A binder for this site on N-formylmaleamate deformylase from Bacillales faced a mixed chemical problem: it had to cover aromatic side chains while accommodating the glutamates, basic residues and exposed loop backbone around them.

Target sequence: MYWTDRWAEANGVKLHYMETAIFDDMMTPLVYVPGALNQAEQATELLGYFEDRRRISMSLRGRGKSEAPHSGYAFKDHVADIEAVVGRSGVKEYCLLAYSMGVPYAIDFAAENPHLKGMILCDYPAKYPSIPEQWVNRVRASGFVPQENSHVPNAIQQESVSLSLEEQLAKIDIPVLVIRGEKEGSLLKESDVEFFQKHLKDVRIMTVKDAGHELWEPDKENFIRLIAGFLKWLDKKEKFLG

The starting design was a minibinder of 71 residues with three helices: SLSPAERVESLSSELPDVVKYLAGSGISMDALGKVSSELIKALAELEAAGGDEEAQAKARRLIEIIQAINR

A model of the two together, with the target as the first chain:
Amino acid sequence: MYWTDRWAEANGVKLHYMETAIFDDMMTPLVYVPGALNQAEQATELLGYFEDRRRISMSLRGRGKSEAPHSGYAFKDHVADIEAVVGRSGVKEYCLLAYSMGVPYAIDFAAENPHLKGMILCDYPAKYPSIPEQWVNRVRASGFVPQENSHVPNAIQQESVSLSLEEQLAKIDIPVLVIRGEKEGSLLKESDVEFFQKHLKDVRIMTVKDAGHELWEPDKENFIRLIAGFLKWLDKKEKFLG
Amino acid sequence: SLSPAERVESLSSELPDVVKYLAGSGISMDALGKVSSELIKALAELEAAGGDEEAQAKARRLIEIIQAINR
């Protein structure tokens, strides 16, 4: 499996993404939106489990090889990054796979995207938080963020505001798979699951046994099977409705 | 390295290197997820045994750090 580095631009910010160089045009493409601090390279092993479909993995602004401006990390700035990558790639009739804080960005993007065939939302509610300063403190304690991007967690936190995505969910007519962890550490509470069920027209809820927020452990095969099953079901759907 | 408290200490000493390597190389999240899963298991064993509050607190803090990374 071979990945090619590609570049997009959102409002003057240069964004890195990776895509499979060779793929089967008959399979539904998969576009991955990472969590808050994850970068494109980190998902390539996971995305290797989904056969020969076209696969795209992106780095949002301030992460990985993407440019890291000093400001402009609001909710809509991150959504614009998804729009720029998808637009630059030219992908059509695809499935969006979003993990953690990538989920609310993906929901907002999906509400206005006519080419989306399905969506998979991993372990995060349909809302965006006013992020607590504690998150910044935990990230700094970890040492995960490179020194040159040390401003990024602060900027994300400071520019965050609480948003409900109820209106966006109401606009989404495509099939949605919501995956949650069974154990403590999962970020998707029962009330959050009920919120998805109330506001999405076509939703499936699946739980990964023994998993917390890292849905791929301890049973990676179970997590992969849930996603692969949904993708195979999408492959059987007619590519053009209308 | 059979006791759950000893496993927490071992994981605590390993975590900074795992995070640094992941941040620098872009290697998959598997290693970090395995550390998190092992901490959750060790914590459950400590809670069932009803002792070693310091090891329990340490495990919880390490889990919270990993969750902040994967938010």

No experiment stood behind the structures or binding outcomes described here; all were computed predictions. Each candidate was made by editing the parent sequence, meaning the best binder at that point, and was compared with it.

## Candidate 1

Editing I to D at position 27, S to E at 28, I to V at 65 and R to Q at 71 was predicted to impair binding. No reliable pose emerged. Binder S28 had hydrogen-bonded to target E45, so two new carboxylates nearby may have been repelled, although their effect could not be separated from the other edits. The parent sequence was kept.

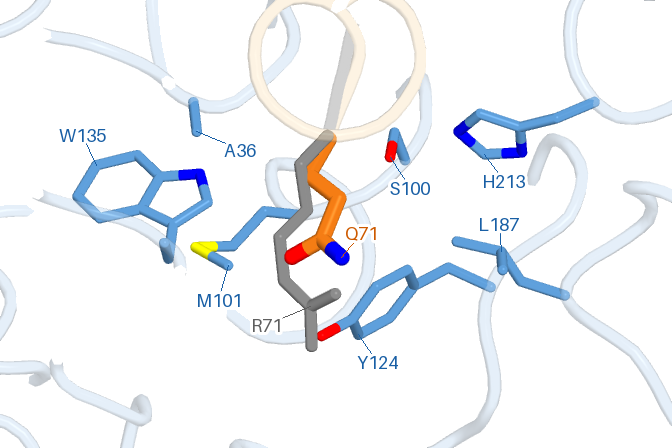
R to Q at binder position 71, with the old side chain gray, the new one orange, and target residues including S100, M101 and W135 blue. The close-ups each come from a single predicted structure, whose polar contacts are dashed; the text counts only contacts that most of the models share.

## Candidate 2

For G to L at position 26, I to D at 65, I to N at 69 and R to V at 71, the prediction was a large impairment. This rejected candidate could not be placed with confidence. Both binder isoleucines had rested against target S142, and I69 also against target F144, so polar replacements plausibly sacrificed useful nonpolar packing.

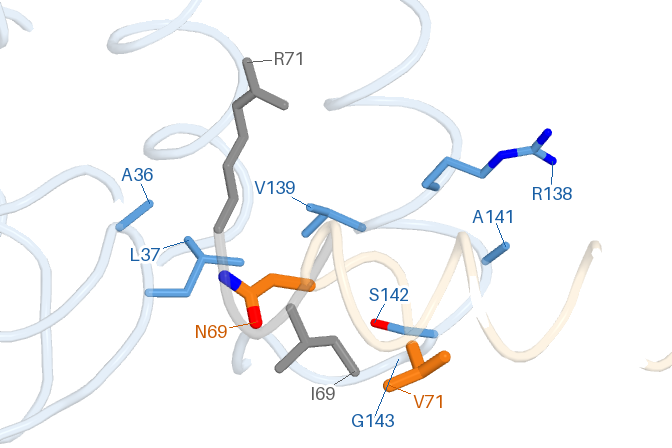
R to V at binder position 71 and I to N at 69, overlaid on the parent's pose, with target A36, L37 and S142.

## Candidate 3

With V to L at position 19, D to P at 30, R to Q at 61 and A to R at 68, predicted binding fell far below that of the parent sequence, which was retained. The new pose was uncertain. Proline removed the charge that had paired with target K220, while arginine may have crowded the place where binder A68 met target W135 and R138.

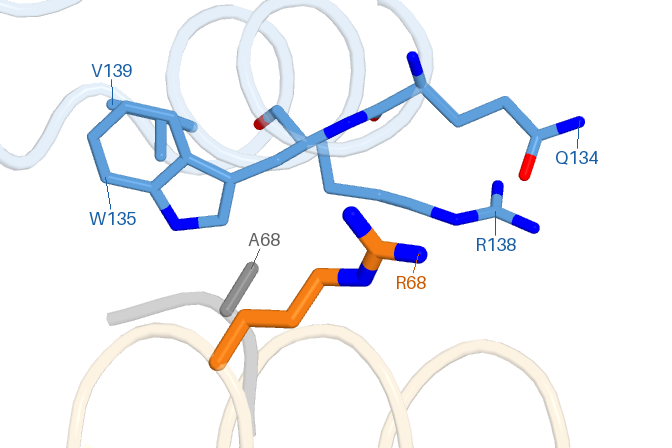
A to R at binder position 68, overlaid on the parent's pose, with target W135 and R138.

## Candidate 4

The edits evaluated next were G to T at position 26 and S to N at 28, and the result was a tighter predicted binder. In the binder's loop, threonine lay against target E41, which glycine had only grazed. Asparagine kept the hydrogen bond to target E45 and added packing against it. Either contact could have helped, and both edits were carried forward.

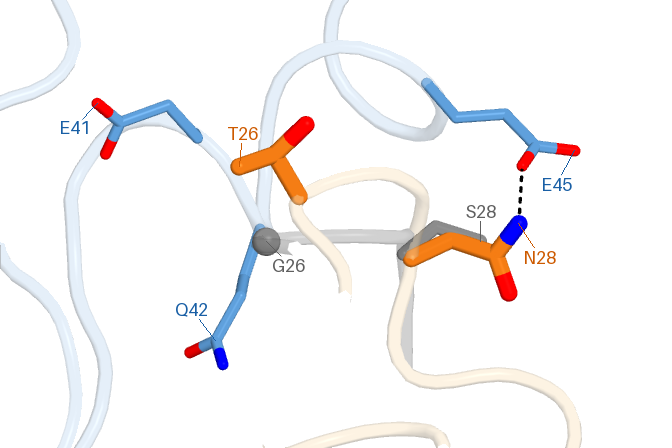
G to T at binder position 26 and S to N at 28, with target E41, Q42 and E45.

## Candidate 5

Changing T back to G at position 26, with G to A at 33, S to K at 36 and R to F at 71, was predicted to improve binding. All four edits entered the parent sequence.

The binder's terminal phenylalanine settled among target A36, M101, Y124, I131 and W135, a largely nonpolar pocket suited to an aromatic ring. Its backbone still bonded to target S100 but exchanged target M101 for A36 as a partner. Binder K36 replaced a hydrogen bond to target E214 with a salt bridge, and binder A33 packed against target E214, W216 and E217. Together these gains presumably outweighed losses such as the threonine's packing.

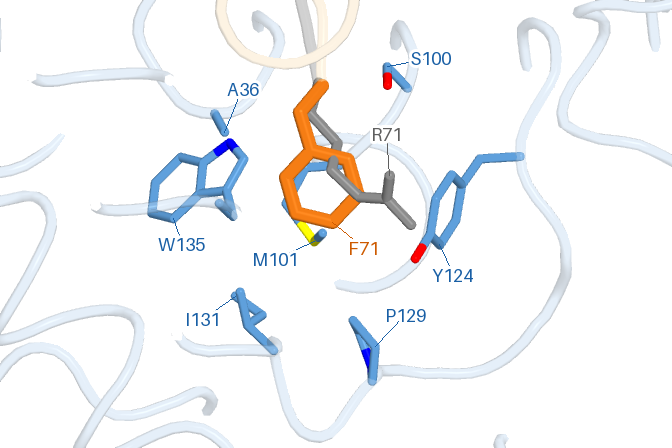
R to F at binder position 71, with target A36, M101, Y124, I131 and W135.

## Candidate 6

For I to F at position 65 and I to K at 69, the computed outcome was a severe impairment. No dependable pose was found, and neither edit was kept. The isoleucines had together covered target A141, S142 and F144, where a bulkier ring or a partly buried charge may have fitted poorly.

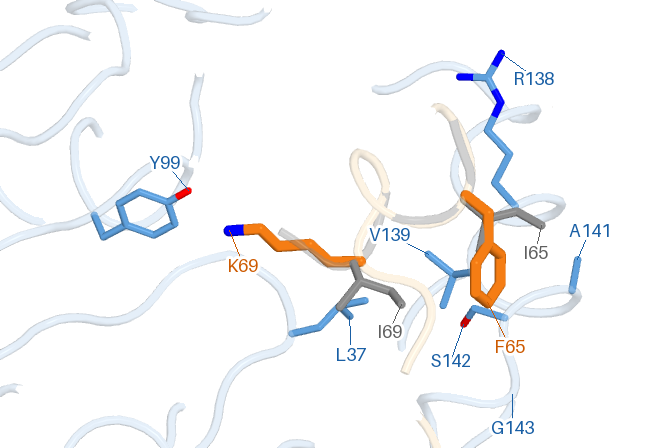
I to K at binder position 69 and I to F at 65, overlaid on the parent's pose, with target A141 and S142.

## Candidate 7

With K to Q at position 36 and A to D at 68, predicted binding dropped sharply. Aspartate gained a salt bridge to target R138, but glutamine lost the one to target E214 and hardly reached that residue. The new ion pair may not have repaid this loss and the cost of stripping water from a carboxylate. Both edits were discarded.

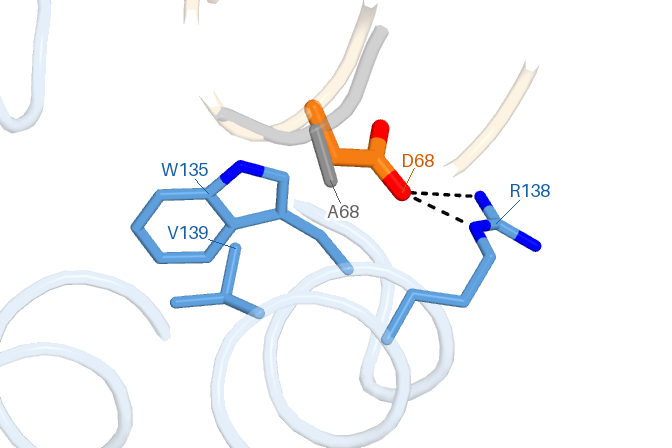
A to D at binder position 68, with target W135, R138 and V139.

## Candidate 8

This candidate combined K to A at position 36 with N to Q at 70, and was modelled as a much looser binder. Both original residues had engaged target E214, so disturbing them together may have been costly, but there was no trustworthy pose to confirm this. The parent sequence stood.

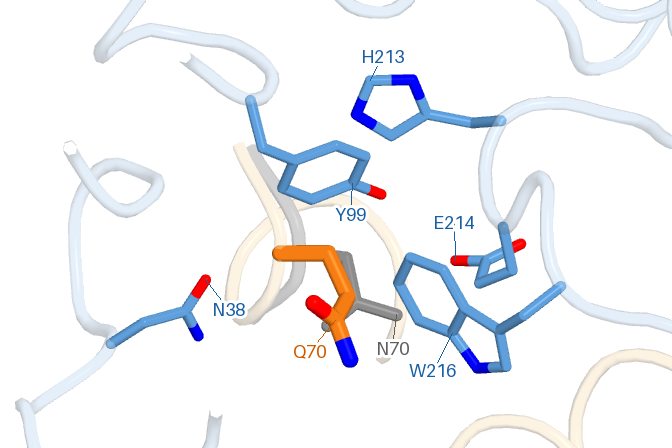
N to Q at binder position 70, with target H213, E214 and W216.

## Candidate 9

Editing L to I at position 22, A to G at 23, D to S at 30 and K to D at 34 was predicted to impair binding greatly. Glycine lost alanine's packing on target F144, serine traded the salt bridge with target K220 for a hydrogen bond to target E217, and the new aspartate brought negative charge near that glutamate. Any of these could have contributed, and no edit was retained.

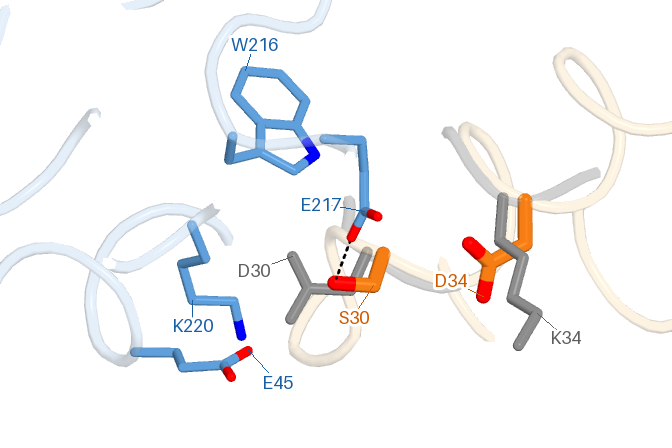
D to S at binder position 30 and K to D at 34, with target E217 and K220.

## Candidate 10

For L to E at position 22, I to Q at 27, M to R at 29 and N to F at 70, the prediction was little net change. Glutamate lost leucine's contact with target F144, and arginine engaged target N38 instead of W216. Phenylalanine gave up a hydrogen bond to target E214 but reached target W216 and preserved the backbone bonds to target S100 and H213. Gains and losses may have cancelled, and the parent sequence stayed.

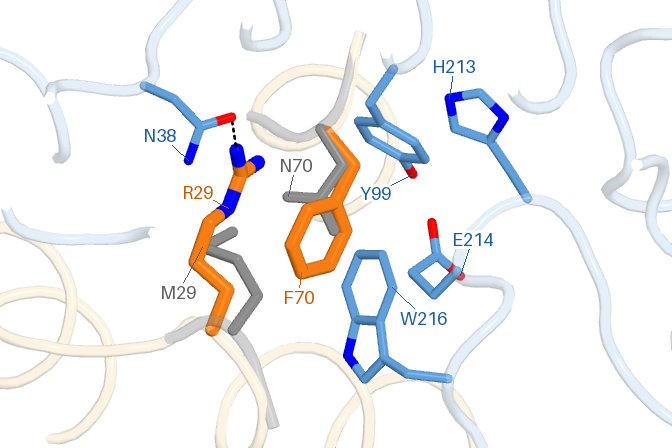
N to F at binder position 70 and M to R at 29, with target N38, E214 and W216.

## Candidate 11

With A to R at position 23 and N to V at 28, predicted binding rose above that of the parent sequence. Arginine hydrogen-bonded to the backbone of target G143 and F144 and lay against target F144 and P146. Its long side chain, tipped with hydrogen-bond donors, appeared well suited to this loop. Valine exchanged the hydrogen bond to target E45 for packing on target Q42. Neither edit was tested alone, and both were carried forward.

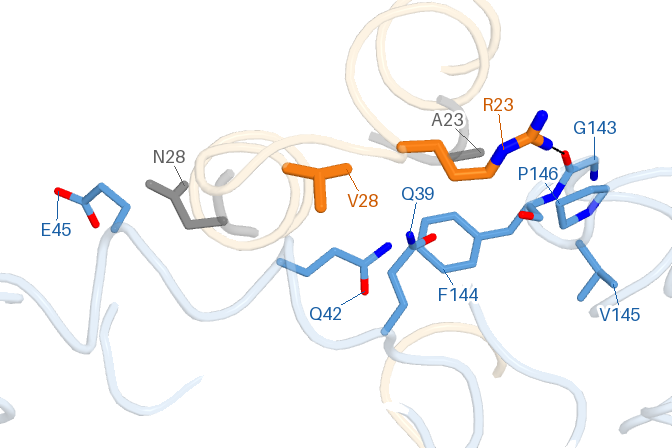
A to R at binder position 23 and N to V at 28, with target Q42, G143, F144 and P146.

## Candidate 12

Under evaluation here were L to M at position 32, A to E at 33, S to G at 37 and A to I at 68, which gave a far looser predicted binder. Its placement was unresolved, and it was dropped. Both alanines had sat directly against the target, so larger residues may have clashed, and glutamate would also have faced the acidic target residues E214 and E217.

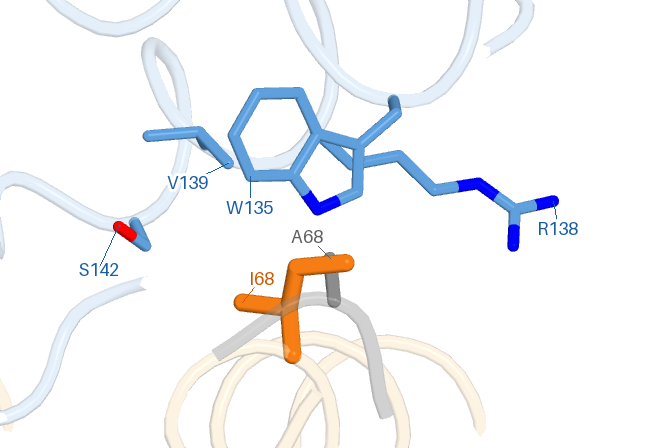
A to I at binder position 68, with target W135, R138 and S142.

## Candidate 13

Changing K to R at position 34 and R to T at 61 made no appreciable difference to predicted binding. Either basic residue at 34 only brushed target E217, while position 61 went from no steady contact to grazing target R138. Both positions seemed peripheral, and the edits were not adopted.

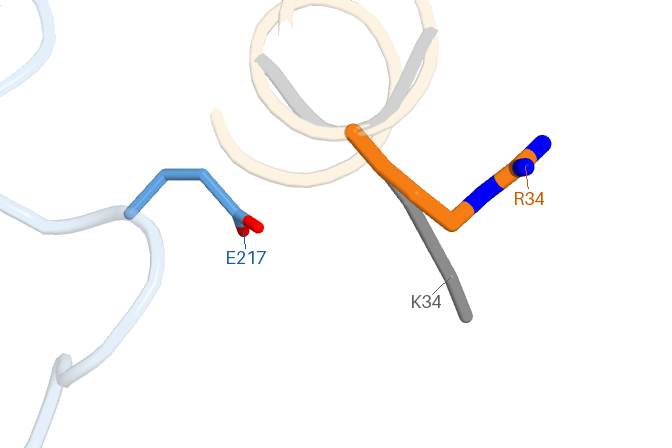
K to R at binder position 34, with target E217.

## Candidate 14

For K to R at position 34 with E to Q at 64, the computed result was roughly a tie. Arginine again scarcely met target E217. Glutamine kept the packing on target R138 and replaced the salt bridge with a hydrogen bond, suggesting that a neutral polar partner sufficed. The parent sequence remained.

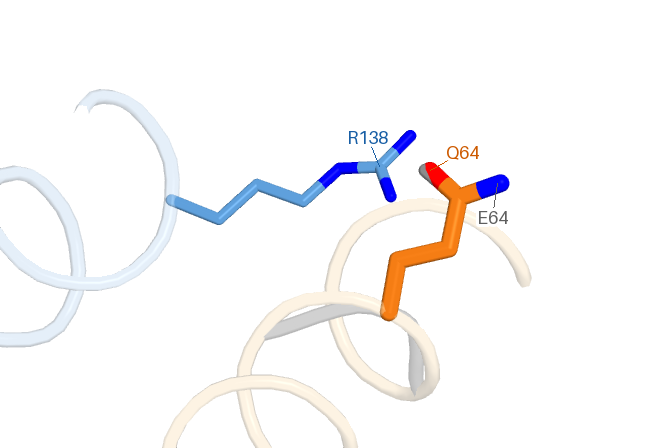
E to Q at binder position 64, with target R138.

## Candidate 15

With R to K at position 23, V to S at 28, N to L at 70 and F to M at 71, predicted binding fell steeply. Serine regained the bond to target E45, but lysine held less of the target loop around F144. Leucine lost the hydrogen bonds to target S100, H213 and E214, and methionine no longer packed on target A36 or I131. Several anchors apparently suffered together, and the candidate was set aside.

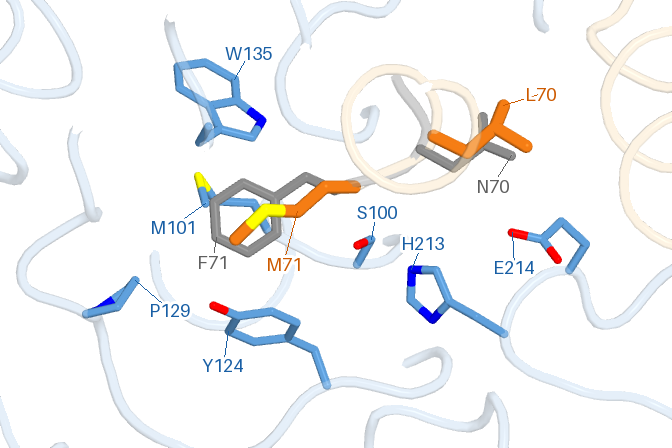
F to M at binder position 71 and N to L at 70, with target S100, M101, W135, H213 and E214.

## The resulting design

Candidate 11 was the best overall, with far better predicted binding than the start: SLSPAERVESLSSELPDVVKYLRGSGIVMDALAKVKSELIKALAELEAAGGDEEAQAKARRLIEIIQAINF

It differed from the starting binder at R23, V28, A33, K36 and F71.

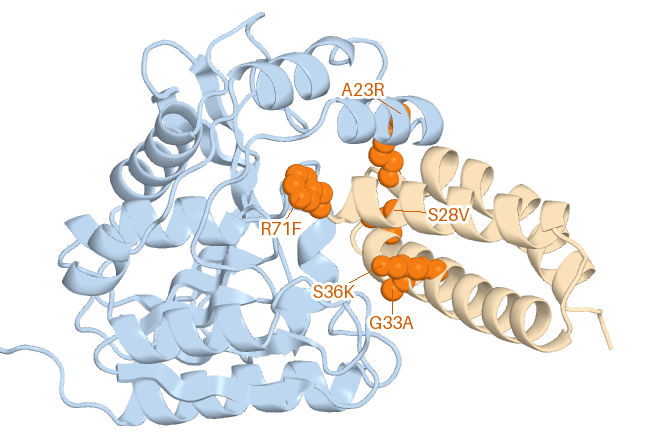
The final complex, with the target pale blue, the binder pale orange and side chains differing from the start as orange spheres.

Because edits always came in groups, preferences at single positions remained inferences. The predictions favored an aromatic ring at binder position 71 for the pocket around target M101 and W135, preceded by a residue whose backbone bonded to target S100 and H213, as both N and F did. They also favored arginine at binder position 23 for the target's F144 loop, valine at 28 against target Q42, lysine at 36 opposite target E214, and aspartate at 30 near target K220. Close packing came from binder alanines at 33 and 68 and isoleucines at 65 and 69, whereas positions 34, 61 and 64 tolerated some variation.

The predictions disfavored candidates with bulky or charged replacements for those alanines, polar replacements for those isoleucines, or new acidic residues beside target E45, E214 and E217.